User: The target is an AIG1-type G domain-containing protein from Percomorphaceae: TVKISVVTSGQTFGAHDELLNQLGRKLELLQTDRDRSSVTMLFCPITSRVGSDVEAAMSNLSGTGDQNVILVLMHHTRDPSYSTAGTDWADVYPNVISSVHVLFHESVPGLLTCSQNNMAVDQMLRKL

The starting design is a nanobody: QVQLQESGGGLVQAGGSLRLSCAASGYTSSIYLTGWYRQAPGKEREFVAAIMDSGSTFYADSVKGRFTISRDNAKNTVYLQMNSLKPEDTAVYYCAADSFEYGGSRYWGQGTQVTVSS

In silico complex, binder last:
């Protein structure tokens, strides 16, 4: 059982819940407050510039013991080949243990079906 | 569509200083983060410092207090001031820029050698 806290920094249209459901098929996840969790999952929808959205999400994250953050960058697109190249935010923020990219769109229930989302799930499972 | 040109590398004695420059050209208005990485022989490339379009700066623990990253927006140039240099700082230093062009793009410079002699 992995104790997690869940934080969203904006509107995900249910996509973050679908991601949690996919992880829950492989691991027993228990959502708790940040004080009791071993990992904080920060879901950050990208609505403007990636840097400013990440900075805002990280600055709004509060509470003691938030040293194990998985940062989930959620890109609003229907294009399953959408480029997510850029900074590994684990290099930049010491409390971020992994950063992953997922693709979602408000017109598609859950997440886009694409290899990038499958790889993001695998990446998160390795860190949980 | 972003080109990066590093300069300022060279040979310096331990305790000395160097200033690296990373001049950007092309579609520079889309850049939201510029960073410095380094790679010593036989080692993986490692993060050194970054500056965001907001002005926020970030440093690897190994260089905090010794290195300073800054930006001159008029020249589209990012600087890395390296003070109190140590032999373990010897590496090829690379500039990287992240752009929100096409969802997300990363551009690299060619690298500049920094050698710190004891």

How does it sit on the target?

Model: With residues numbered sequentially along each chain, the binder's Y32, L33 and M52 gather around target W89, while F47 and F58 cover the patch from D91 to Y93. In CDR2, D53 forms a salt bridge with target R49, and S54 and S56 hydrogen-bond to E55. CDR3 rests F100 against R49 and follows the target loop from S83 to T87, with D98 and R106 hydrogen-bonding to T87. All the structures and outcomes here are model predictions, untested by experiment.

User: What does the first round, L33I, do?

Model: L33I is predicted to be helpful and becomes the working design. Either side chain at this CDR1 position lies against target W89, so the contacts alone don't explain the gain. Isoleucine branches closer to the backbone and may fit the indole ring more snugly.

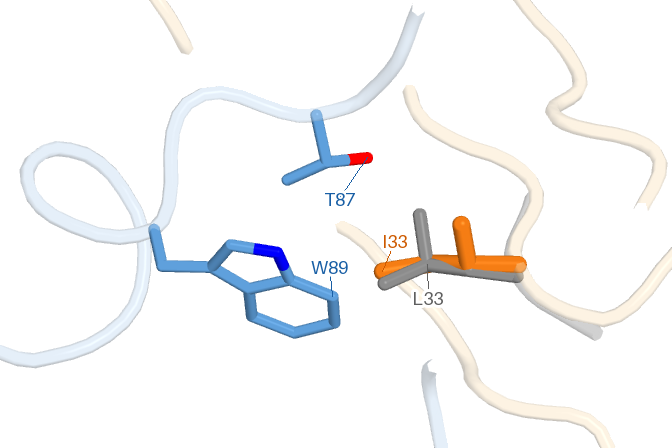
L33I beside target T87 and W89, with the old side chain gray, the new one orange and target residues blue. Each close-up shows one of several predicted models, with close polar atoms joined by dashes; the discussion ignores those that don't recur across predictions.

User: What about M52Y in CDR2?

Model: That design is expected to be a much weaker binder, so methionine stays. Tyrosine keeps the contacts with target G51, E55 and W89 and adds a hydrogen bond to Y93. A rigid ring probably suits this space less well than a flexible chain.

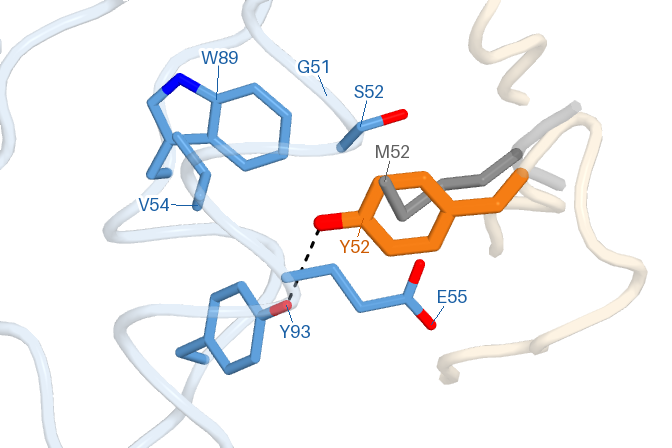
M52Y among target G51, E55, W89 and Y93.

User: And I33V?

Model: I33V is computed to be unfavorable, and isoleucine is retained. Valine still meets target W89 but is a carbon shorter. Taken with leucine, this suggests that both size and branching matter here.

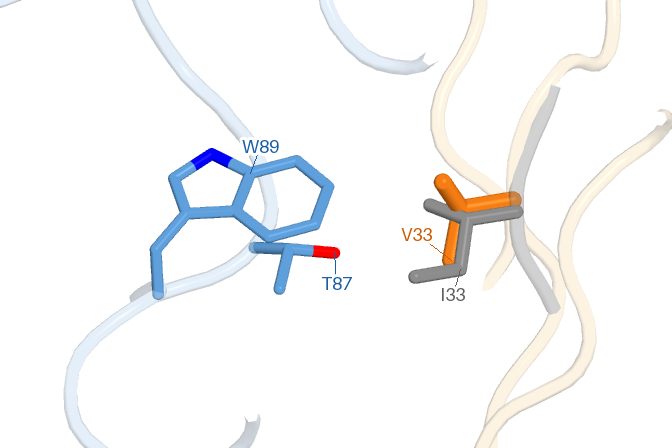
I33V next to target T87 and W89.

User: How does F58L fare?

Model: It is predicted to bind worse and is dropped. Leucine at this CDR2 position still reaches target V92 and Y93, but presumably covers them less fully than the broad face of phenylalanine.

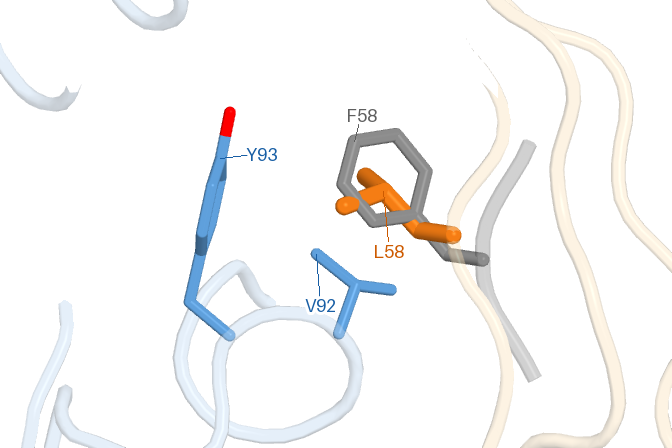
F58L with target V92 and Y93.

User: What happens with S105I in CDR3?

Model: S105I is predicted to be harmless, with no gain, so serine remains. Both residues only graze target A85, which seems to leave the added hydrophobic bulk little to do.

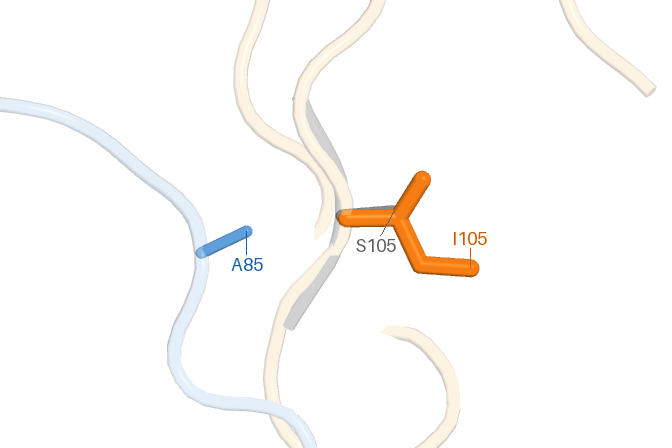
S105I near target A85.

User: And D53Q?

Model: Predicted binding is about the same, and the working design keeps aspartate. Neutral glutamine gives up the salt bridge to target R49 and finds no lasting partner. That ion pair apparently contributes little, perhaps because water competes for the charges.

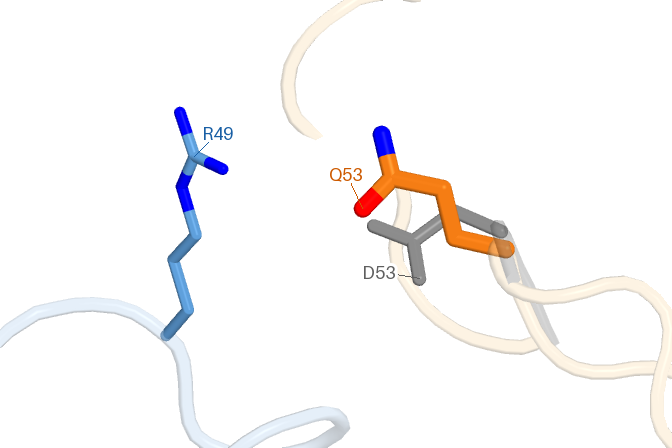
D53Q and target R49.

User: What does F58I do?

Model: It is computed to be strongly unfavorable and is discarded. Isoleucine holds on to target V92 but loses Y93, and binder M52 also loses contact with target G51. Both aliphatic replacements fall short of phenylalanine, suggesting that the ring's reach matters and may also steady the rest of CDR2.

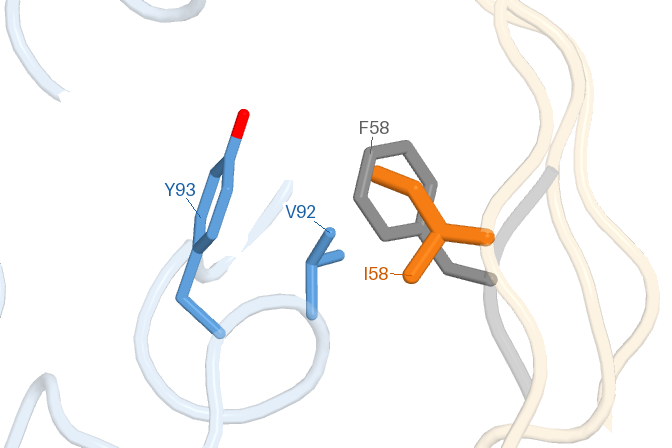
F58I beside target V92 and Y93.

User: What about F100E in CDR3?

Model: The F100E design is expected to be a stronger binder and takes over as the working design. Phenylalanine simply leaned on target R49. Glutamate keeps that contact and adds a salt bridge, while also touching V50 and hydrogen-bonding to its backbone. Binder I31 gains a backbone hydrogen bond to R49 too. A carboxylate plausibly suits this spot because it complements both the positive charge and the nearby backbone.

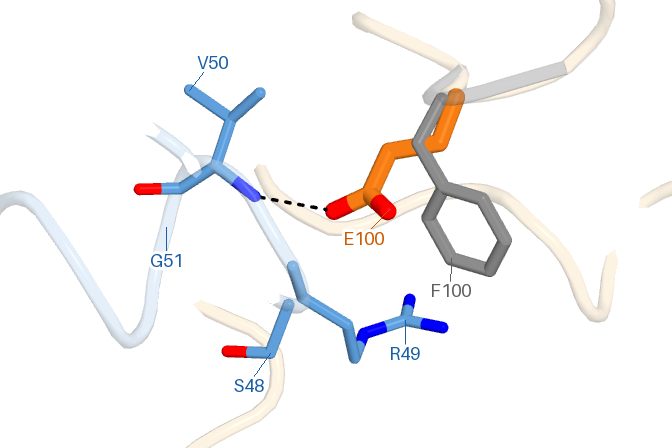
F100E with target S48, R49, V50 and G51.

User: How does I33R turn out?

Model: I33R is predicted to be very harmful and is not adopted. Isoleucine sits against target T87 and W89 in the working design, whereas the arginine variant cannot be placed reliably on the target. Its contacts are therefore unknown, but a long, charged side chain is probably hard to bury here.

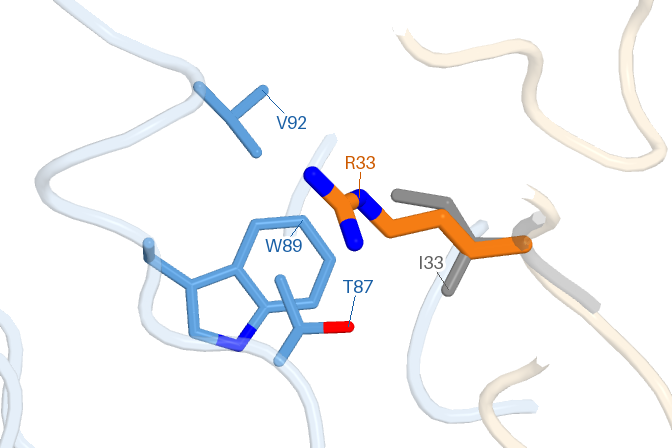
I33R near target T87, W89 and V92.

User: And S29E in CDR1?

Model: It is computed to be neutral, so serine is kept. Like serine, glutamate hardly reaches target R49, and its negative charge appears too remote to help.

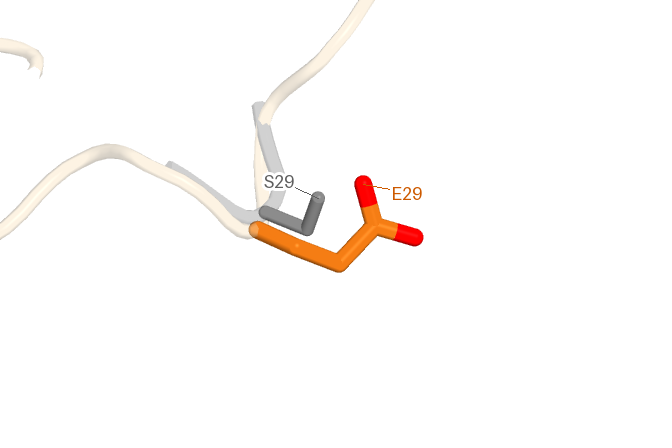
S29E, with no target residue close enough to be drawn.

User: What comes of E100L?

Model: This variant is predicted to bind worse, and glutamate stays. Leucine preserves the packing on target R49 and V50 but cannot form the salt bridge or the hydrogen bond to the V50 backbone. With phenylalanine also behind glutamate, polar interactions look like the source of the advantage.

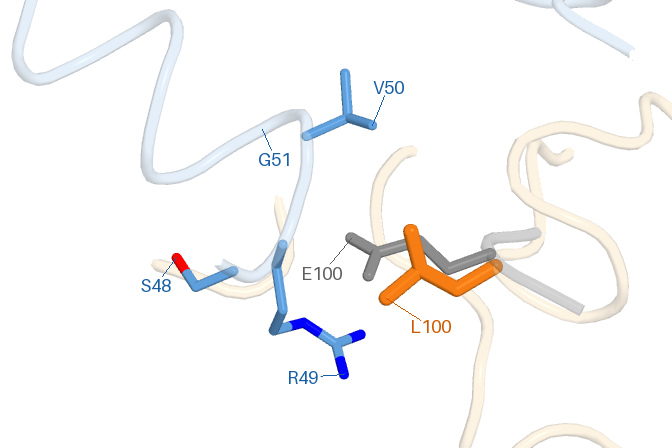
E100L beside target R49 and V50.

User: What about R106L in CDR3?

Model: R106L is computed to be favorable and joins the working design. Arginine lay against target G86 and hydrogen-bonded to T87. Leucine keeps the G86 contact and gives up that bond, while its backbone now pairs with the backbone of A85.

The neighboring contacts shift as well. Binder Y102 settles against target Y82 and S83, its backbone hydrogen-bonding to Y82, while G104 loses a hydrogen bond to S83 and E100 stops packing on V50. The gain may come from CDR3 seating better along the target loop once the long, charged side chain is gone.

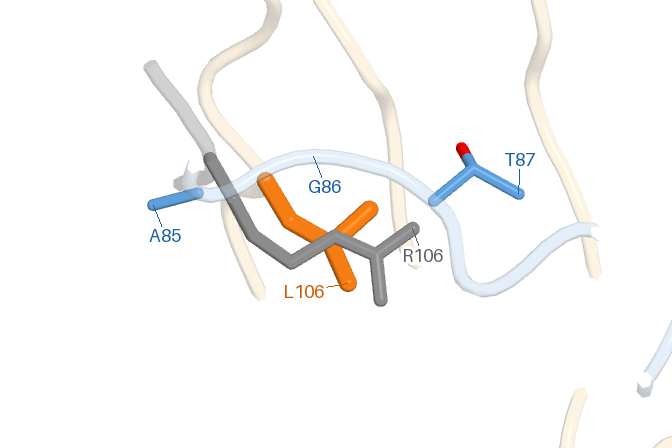
R106L alongside target A85, G86 and T87.

User: What does M52Y do in this new background?

Model: It is again expected to be a weaker binder, though by a smaller margin, and methionine remains. Tyrosine touches target E55 and W89, and both packs and hydrogen-bonds with Y93, but loses G51. The G51 contact survived in the earlier round, so poor accommodation of the ring is the likelier shared cause.

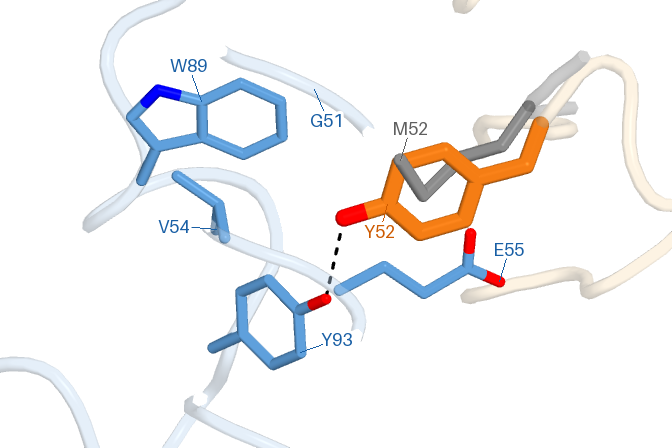
M52Y with target G51, E55, W89 and Y93.

User: And G104T in CDR3?

Model: G104T is predicted to make little difference and is not carried forward. Glycine makes backbone hydrogen bonds with the backbone of target A85 and G86. Threonine instead bonds to S83 through its backbone and to the A85 backbone through its hydroxyl.

Elsewhere, binder I33 gains contact with target T87, E100 regains V50, and Y102 hydrogen-bonds to D79. However, E100 loses its salt bridge to R49, and Y102 loses its hydrogen bond to Y82 and its packing on S83. These exchanges seem to cancel out.

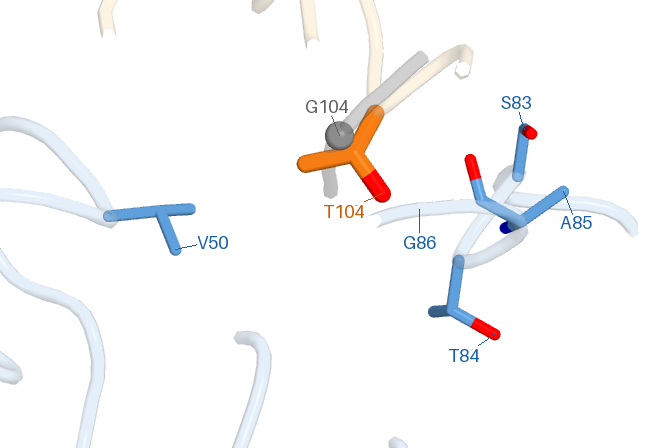
G104T next to target S83, T84, A85 and G86.

User: How about S30Q in CDR1?

Model: It is predicted to bind about equally well, so serine stays. Either residue only brushes target R49, and the longer amide finds no new partner.

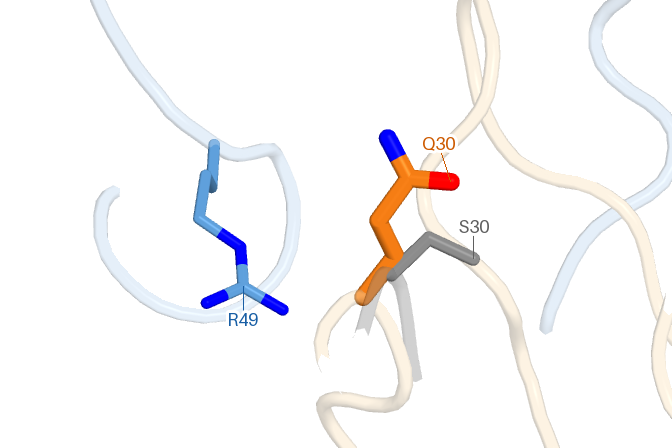
S30Q near target R49.

User: Which design comes out best overall?

Model: L33I+F100E+R106L is expected to be a much stronger binder than the starting design, and its interface is modelled with confidence.

Its sequence is: QVQLQESGGGLVQAGGSLRLSCAASGYTSSIYITGWYRQAPGKEREFVAAIMDSGSTFYADSVKGRFTISRDNAKNTVYLQMNSLKPEDTAVYYCAADSEEYGGSLYWGQGTQVTVSS

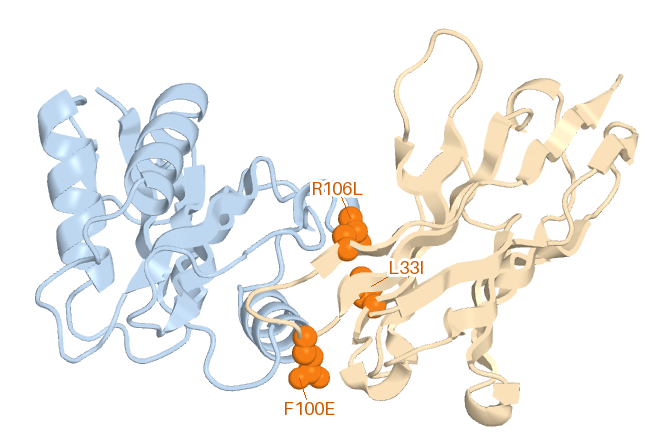
The whole final complex, with the target pale blue, the binder pale orange and the side chains that differ from the start as orange spheres.

User: So what does this target want from a binder?

Model: The predictions favor well-fitted hydrophobic side chains around target W89, V92 and Y93: isoleucine at binder position 33, flexible methionine at 52 and aromatic phenylalanine at 58. Binder Y32 and F47 complete this surface, while S54 and S56 bond to target E55 and D98 to T87, though none of these was varied.

Facing target R49 and V50, glutamate at 100 is preferred over either hydrophobic residue tried, whereas the charge at 53 appears dispensable. Along the target loop from Y82 to G86, the predictions favor leucine over arginine at 106, with Y102, G103, G104 and L106 supplying backbone hydrogen bonds.

The substitutions tried at 29, 30, 104 and 105 offer no predicted gain. Those to avoid are arginine or the smaller valine at 33, tyrosine at 52 despite its extra hydrogen bond, leucine or isoleucine at 58, and a hydrophobic replacement for E100.